The target is the Na+-translocating membrane potential-generating system MpsC domain-containing protein from Bacteria candidate phyla.

Target sequence: MMTKGQAEAKIGEIFVKYEKRDTGLGAAEVKAYFIKDAVYVRMKGVLTHQEKTLSETKDGRFEIKILRAKQLDISRGALVKEIEEALKAKVMSVHTDISGNTGDRVFVLVMDKIIDTGF

Starting nanobody, numbered sequentially along the chain: QVQLQESGGGSVQAGGSLRLSCVASGSLSSLLSVDWYRQAPGKQRELVAGINSFGITTYGDFVKGRFTISRDNAKNTVYLQMDSLKPEDTAVYYCAAYKLSRSGTIKLYWGHGTQVTVSS

Co-folded model of the target and the binder:
């Protein structure tokens, strides 16, 4: 049976995979945390070269958010399915944002049950 | 804390082949994935190929079956076989790897790069 840390690492690997697919670069760092019924994922260094250029203005940072929301719409089903299979739990909602200022992307996935225990 | 060293770059005429090697300082089995990226002058870095610890591979669309990534755990080496090379494949090719740290952070490490030059 996996430990909590091993399960968190498996979730982190899934997010690395999808970030690589979406941007062709991946993230510099990824860490996942289980907190009660939620999965929190922090991703650092996610901006592409073109996004770094866009991030110099407020309008450009807004465009980054729009692009990333559209990419998630495309990959959401596959991403959610892998997470549900890994955790043996249903994803109830997905919350995410990206900062053009810092290059951080965060996710919070609310699950249908407590996932930070039972390991 | 992962050291990656590329080799096998060089000059070749269009249509030729090269095999790149990436040697990891630690055990290759401790890495979540090993990828090859490339960067031509004035262009952004782009994924060429990747292979994870289960042997599952991915390729950039521009590869179109011309390149093959593979791993040899006993030699701590990941290979990129590049066939049917074109002048537009000219770039610095970088090995990169993801490793899980003891803190639970998955971190990306880069090699120093090896030059590939394809002349017409």
């Amino acid at each position: 049976m996996m430990t909590k840390g091993q399960a968190e690492a498996k979730i982190g690997e899934i997010f690395v995979k999808y970030e690589k697919r979406d941007t062709g670069l991946g993230a510099a760092e990824v860490k996942a945390y289980f907190i009660k019924d939620a999965v929190y994922v922090r991703m650092k260094g996610v901006l592409t070269h073109q996004e770094k250029t866009l991030s110099e203005t407020k309008d450009g940072r807004f465009e980054i958010k729009i692009l990333r929301a559209k990419q998630l719409d495309i990959s959401r089903g596959a991403l959610v399915k892998e997470i549900e299979e890994a955790l043996k739990a249903k994803v109830m909602s997905v919350h995410t944002d990206i900062s053009g200022n810092t290059g951080d992307r965060v996710f919070v996935l609310v699950m249908d049950k407590i996932i930070d225990t039972g390991f | 804390q992962v050291q990656l060293q590329e080799s096998g770059g060089g000059s070749v005429q269009a249509g030729g082949s090269l095999r790149l090697s990436c040697v990891a300082s630690g055990s290759l089995s401790s890495l979540l994935s090993v990828d090859w990226y490339r960067q031509a002058p004035g262009k952004q870095r782009e994924l060429v190929a990747g292979i994870n610890s289960f042997g599952i591979t991915t390729y950039g669309d521009f590869v179109k079956g011309r390149f093959t990534i593979s791993r040899d755990n006993a030699k701590n080496t990941v290979y990129l076989q590049m066939d049917s090379l074109k002048p537009e494949d000219t770039a610095v090719y970088y090995c990169a790897a993801y490793k899980l740290s003891r803190s639970g952070t998955i971190k990306l490490y880069w090699g120093h790069g090896t030059q590939v030059t394809v002349s017409s």

All structures and binding outcomes described here are computed predictions, not measurements.

## Mutant 1: S33D and L108R

On the binder, S33 in CDR1 grazes target K20, while L108 in CDR3 rests on target A28 and pairs with its backbone. The mutant is a better predicted binder than the starting design and becomes the parent.

D33 forms a salt bridge with target K20, and R108 keeps the old contacts while adding a hydrogen bond to the backbone of target L25. Either addition could explain the gain.

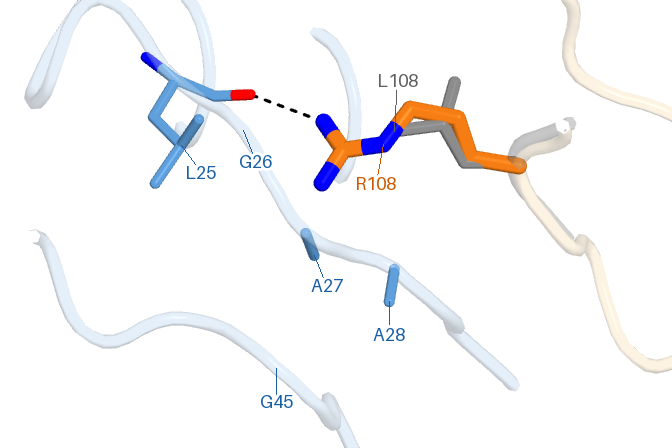
L108R beside target L25 to A28, with the old side chain gray, the new one orange and target residues blue. The close-ups each come from a single predicted structure, whose polar contacts are dashed; only those that persist from model to model count as bonds in the text.

## Mutant 2: L32K

L32 in CDR1 lies against E13 on a target helix. Lysine here makes a much poorer predicted binder, so the parent stays.

K32 keeps that contact and even forms a salt bridge with target E13. Leucine's nonpolar packing is probably worth more than a charge pair whose partners must shed water to meet.

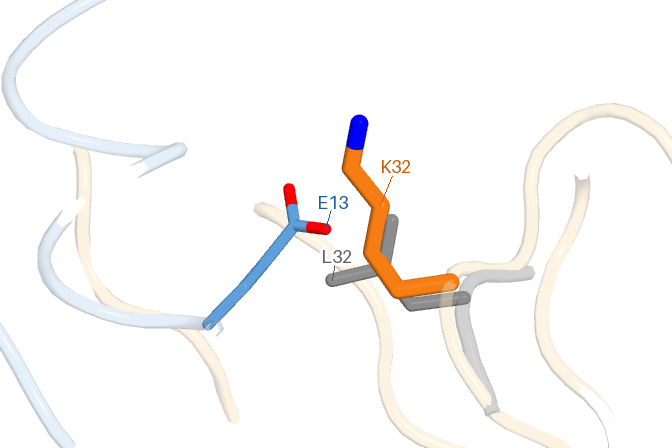
L32K next to target E13.

## Mutant 3: T105Y and K107L

In CDR3, T105 and K107 both lean on E29 in a target strand. The result is a far poorer predicted binder than the parent.

The binder cannot be placed reliably, leaving no new contacts to interpret. Crowding by tyrosine and loss of a positive charge near the glutamate are both plausible causes.

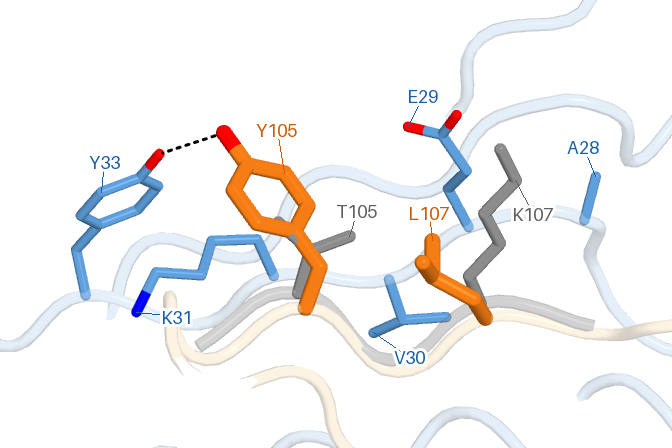
T105Y and K107L along target A28 to K31.

## Mutant 4: Y98W

Y98 in CDR3 touches target V16 and hydrogen-bonds to the backbone of target A27. With tryptophan, the design is a much poorer predicted binder.

W98 preserves those contacts and reaches target K20, while binder W110 meets target L25. The contacts do not explain the drop, though the larger ring may fit awkwardly.

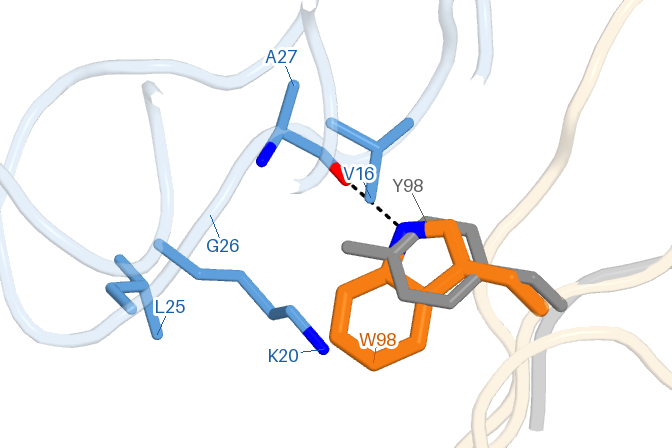
Y98W among target V16, K20 and A27.

## Mutant 5: R102P and R108Q

R102 in CDR3 has no lasting target contact, whereas R108 hydrogen-bonds to the target backbone at L25 and A28. Together the swaps yield a far poorer predicted binder.

Q108 retains arginine's contacts, P102 stays unengaged, and binder R45 now touches target L25. The cost may lie in lost positive charge or in proline constraining the loop.

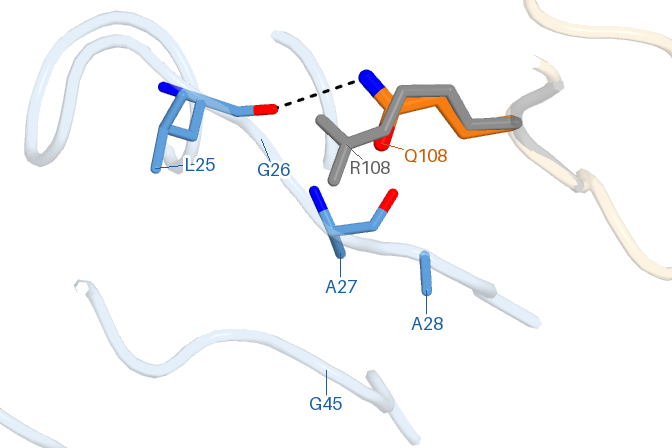
R108Q beside target L25 to A28.

## Mutant 6: G104R and K107R

G104 in CDR3 only brushes target V30 and K31, and K107 lies against target E29. This mutant is a better predicted binder, and both swaps pass into the new parent.

R104 rests on target G5, and R107 adds a salt bridge to its packing with target E29. Arginine's broad charged tip may reach that carboxylate more easily than lysine's, but this mutant cannot separate the swaps.

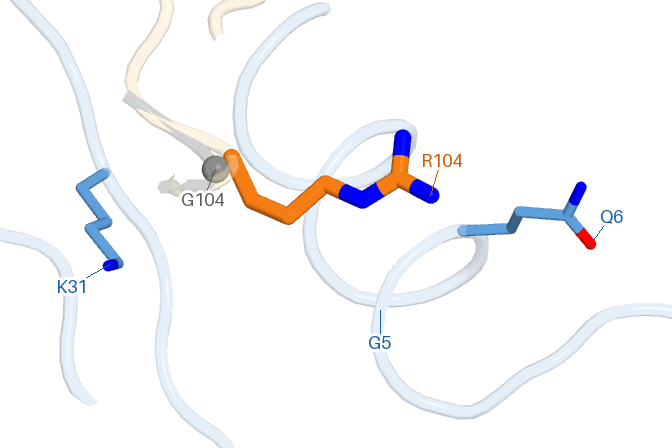
G104R near target G5, Q6 and K31.

## Mutant 7: D33T and T105I

D33 holds a salt bridge to target K20, and T105 sits on target E29. Replacing both gives a much poorer predicted binder.

T33 hardly reaches target K20. I105 adds contact with target K31, and binder R108 gains a hydrogen bond to the backbone of target A27. The lost salt bridge is a likely cost, although isoleucine may also suit its charged neighbors poorly.

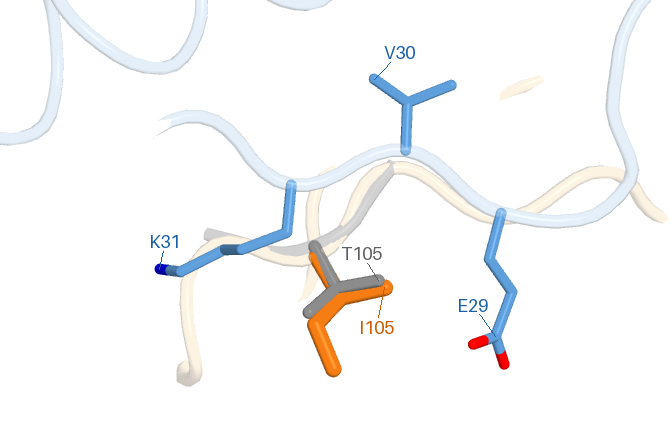
T105I against target E29, V30 and K31.

## Mutant 8: Y98N and T105A

Y98 spans target V16 and the A27 backbone, while T105 contacts target E29. The mutant is a far poorer predicted binder than its parent.

N98 only skims target V16 and K20, A105 touches target E29 and K31, and binder L47 loses its packing against target G24. Asparagine seems too short to do tyrosine's job, though T105A may share the blame.

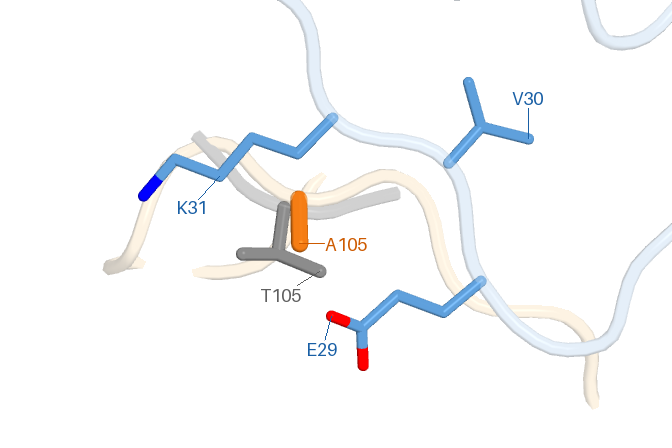
T105A with target E29, V30 and K31.

## Mutant 9: L32M and L100F

These binder leucines face a target helix, L32 at E13 and CDR3's L100 at A9. A much poorer predicted binder results.

Both new residues keep the same partners. Binder R108 gains a bond to the backbone of target A27, but binder D33 now sits near the like-charged target E13. Repulsion or altered side-chain shape could be responsible; the contacts do not settle it.

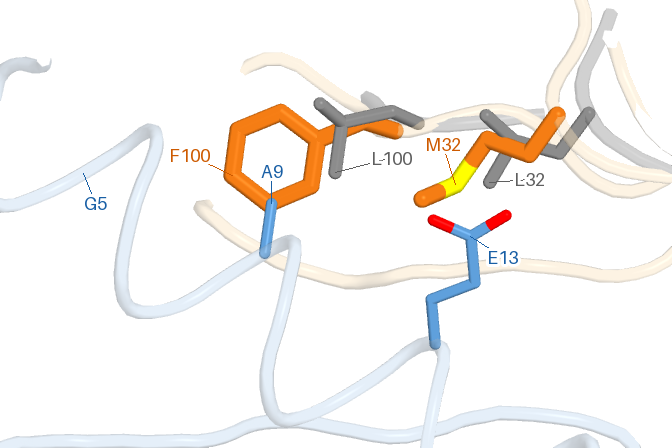
L100F and L32M facing target G5, A9 and E13.

## Mutant 10: L100V and R108K

L100 covers target A9, and R108 engages target L25 and A28. Shortening both side chains produces a far poorer predicted binder.

K108 keeps arginine's contacts, but V100 scarcely reaches the helix. Binder Y37 shifts its hydrogen bond from target L25 to G24, and framework Q44 and L47 lose theirs, while binder R45 and W110 meet target L25. These changes suggest that conservative swaps can reseat the binder.

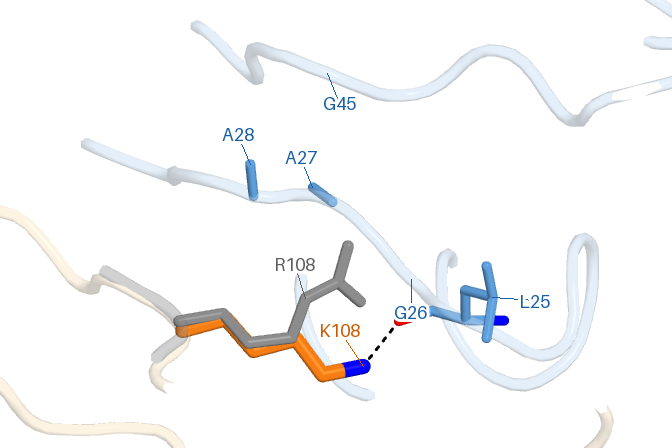
R108K alongside target L25 to A28.

## Mutant 11: R104Y and R108Y

R104 rests on target G5, and R108 bonds to the target backbone at L25 and A28. The double tyrosine mutant is a much poorer predicted binder.

Y104 spreads over target G5, Q6 and A9, but Y108 lacks the bond to target L25. Framework Y37, Q44 and L47 also lose hydrogen bonds. Extra packing apparently cannot make up for these polar losses.

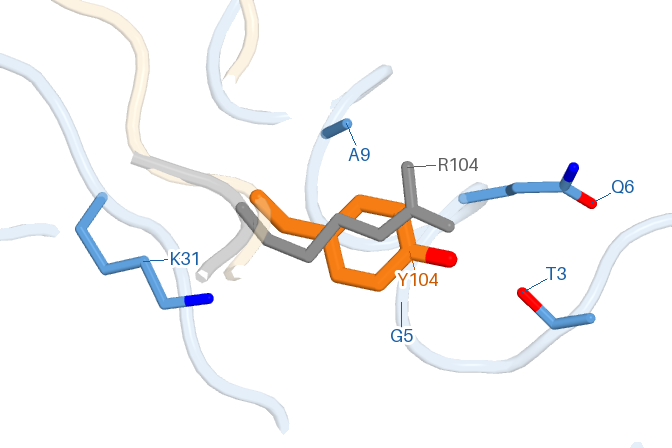
R104Y near target G5, Q6 and A9.

## Mutant 12: D35V and R108M

D35 in CDR1 forms a salt bridge with target K20, and R108 reaches the backbone of target L25. Making both nonpolar leaves a far poorer predicted binder.

V35 has no stable partner, M108 holds only target A28, and framework Q44 and L47 lose hydrogen bonds. Neither new side chain can replace the polar interaction it removes, so both may contribute.

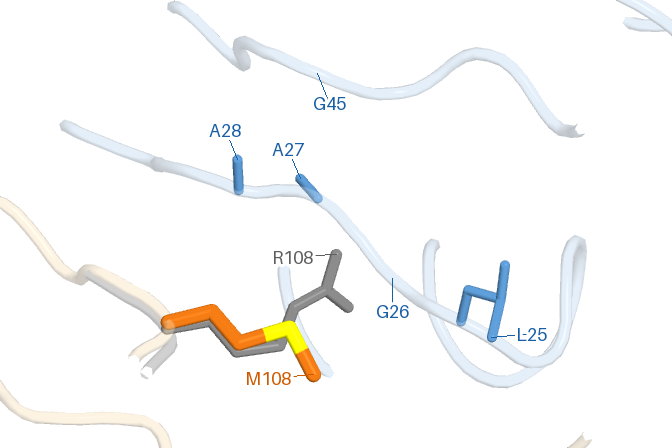
R108M next to target L25 to A28.

## Mutant 13: I106L and R107Y

I106 in CDR3 nestles against target G12, E13 and V16 and pairs with the backbone of target V30. R107 forms a salt bridge with target E29. The swaps make the design a much poorer predicted binder.

No trustworthy bound arrangement emerges. Leucine's different branching may fit the helix badly, and tyrosine cannot supply the salt bridge.

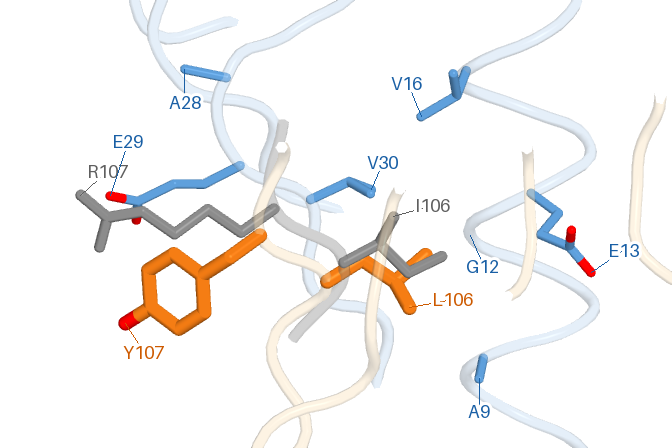
I106L and R107Y with target G12, E13, V16, E29 and V30.

## Mutant 14: F54K

F54 in CDR2 makes no consistent contact with the target. The lysine version is a better predicted binder and takes over as the parent.

K54 has no consistent partner either, so direct contacts do not explain the gain. Lysine may simply suit an exposed position better than phenylalanine does.

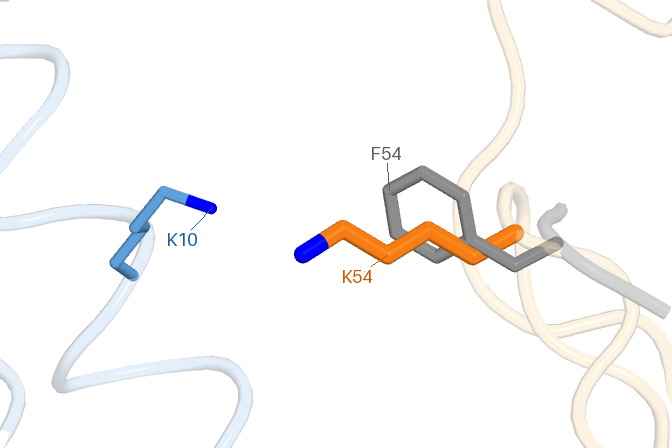
F54K shown with target K10.

## Mutant 15: Y98R and T105P

Y98 contacts target V16 and the A27 backbone, and T105 lies on target E29. Compared with the new parent, this is a far poorer predicted binder.

R98 keeps tyrosine's contacts and bonds to the backbone of target L25, but brings positive charge close to target K20. P105 touches target E29 and K31, and framework hydrogen bonds rearrange. Charge repulsion or proline straining the paired CDR3 backbone could account for the loss.

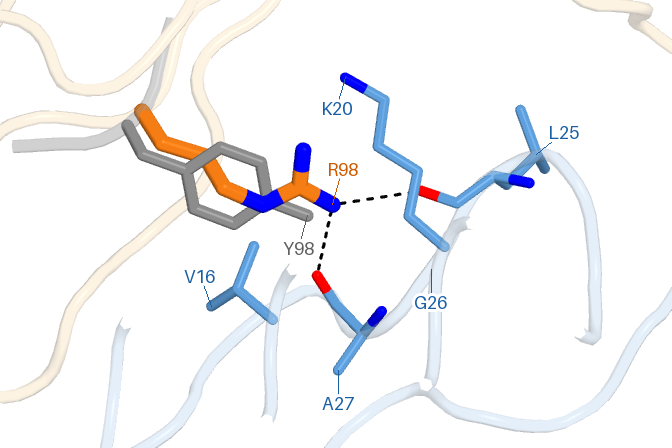
Y98R among target V16, K20, L25 and A27.

## Mutant 16: Y98L and I106K

Both binder residues lean on the target helix, Y98 at V16 and I106 at G12 and E13. The mutant proves a much poorer predicted binder.

Its placement is too uncertain to show contacts. Leucine lacks tyrosine's hydrogen-bonding hydroxyl, and lysine may force a charge into a snug site.

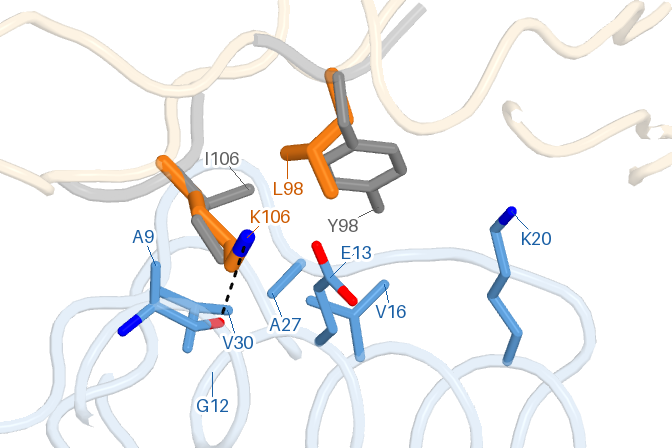
I106K and Y98L near target G12, E13, V16 and A27.

## Mutant 17: Y98D and R104N

Y98 engages target V16 and A27. In this parent, R104 touches target G5 and forms a salt bridge with target E8, close to the like-charged target K31. Out of these swaps comes a far poorer predicted binder.

D98 trades tyrosine's contacts for a salt bridge with target K20, N104 keeps only target G5, and framework hydrogen bonds shift. The new charge pair is probably a poor substitute for the ring, though both swaps remove contacts.

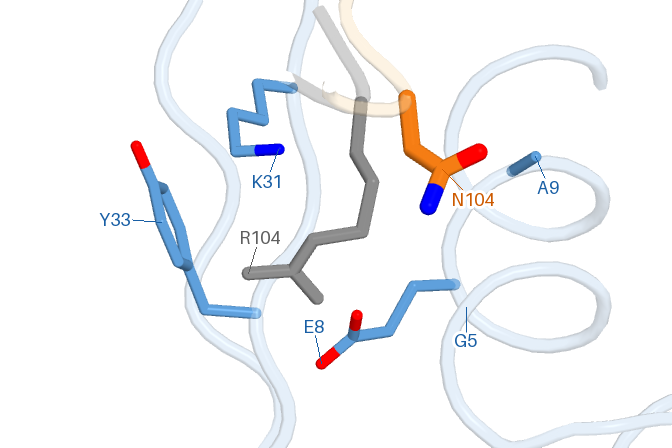
R104N beside target G5, E8 and K31.

## Mutant 18: R108L

R108, which bonds to the target backbone at L25 and A28, returns to the original leucine. This swap alone gives a much poorer predicted binder.

L108 holds target A28 but not L25, and binder D35, Y37 and L47 also lose contacts. Arginine itself therefore matters, probably by securing the target loop that the framework also grips.

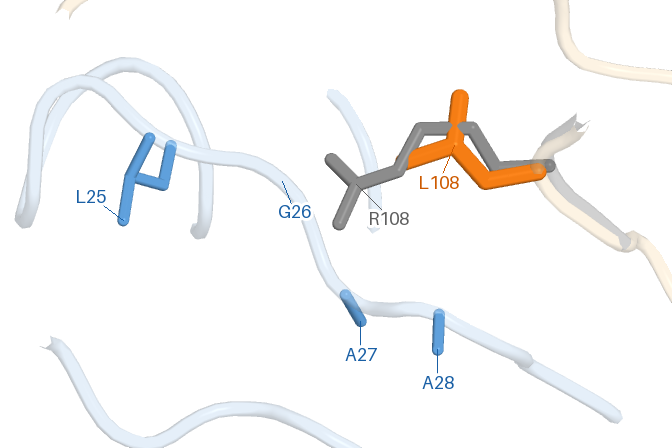
R108L against target L25 to A28.

## Mutant 19: R104G

R104, near target G5, E8 and K31, returns to glycine. The mutant is about as good a predicted binder as the parent, which is retained.

G104 merely grazes target V30 and K31. Arginine's attraction to target E8 may be offset by repulsion from target K31. By inference, K107R is the likelier source of the gain in mutant 6.

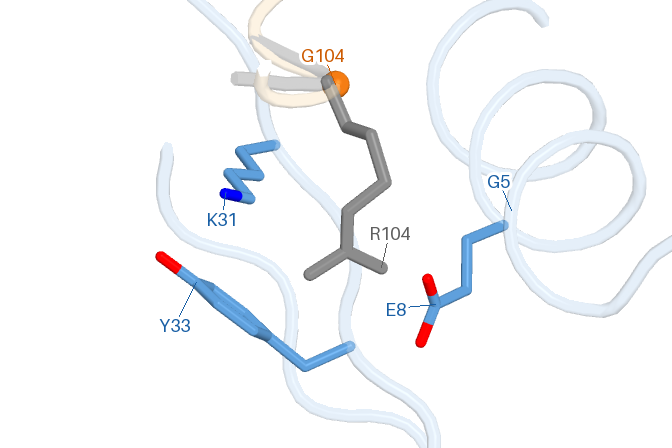
R104G with target G5, E8 and K31.

## What this target wants from a binder

The best design carries S33D, F54K, G104R, K107R and L108R, and is a far better predicted binder than the starting nanobody.

Final sequence: QVQLQESGGGSVQAGGSLRLSCVASGSLSSLLDVDWYRQAPGKQRELVAGINSKGITTYGDFVKGRFTISRDNAKNTVYLQMDSLKPEDTAVYYCAAYKLSRSRTIRRYWGHGTQVTVSS

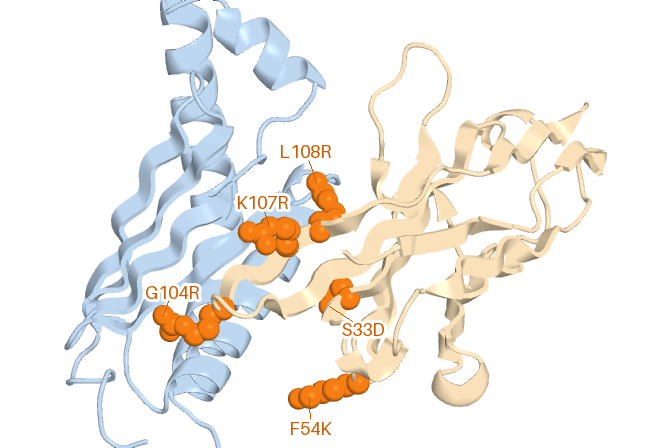
The whole final complex, with the target pale blue, the binder pale orange and side chains that differ from the start as orange spheres.

The predictions favor a CDR3 that pairs with the target strand, with the backbones of binder I106 and R108 bonded to target V30 and A28. Framework Y37, L47 and Q44 support it at target L25, G24 and H49, respectively.

Single swaps give the clearest preferences: arginine at binder position 108 to reach the target loop, tyrosine at 98 between target V16 and A27, and leucine over lysine at 32. Lysine is also favored over phenylalanine at 54, without an evident contact.

Paired swaps suggest, less firmly, aspartates at binder positions 33 and 35 for target K20, arginine at 107 for target E29, and keeping L100, T105 and I106. Position 104 accepts arginine or glycine.

The predictions argue against replacing binder Y98 or R108, removing the acids near target K20, or reshaping the nonpolar side chains on the helix. An added salt bridge or a wider contact does not by itself make a better predicted binder.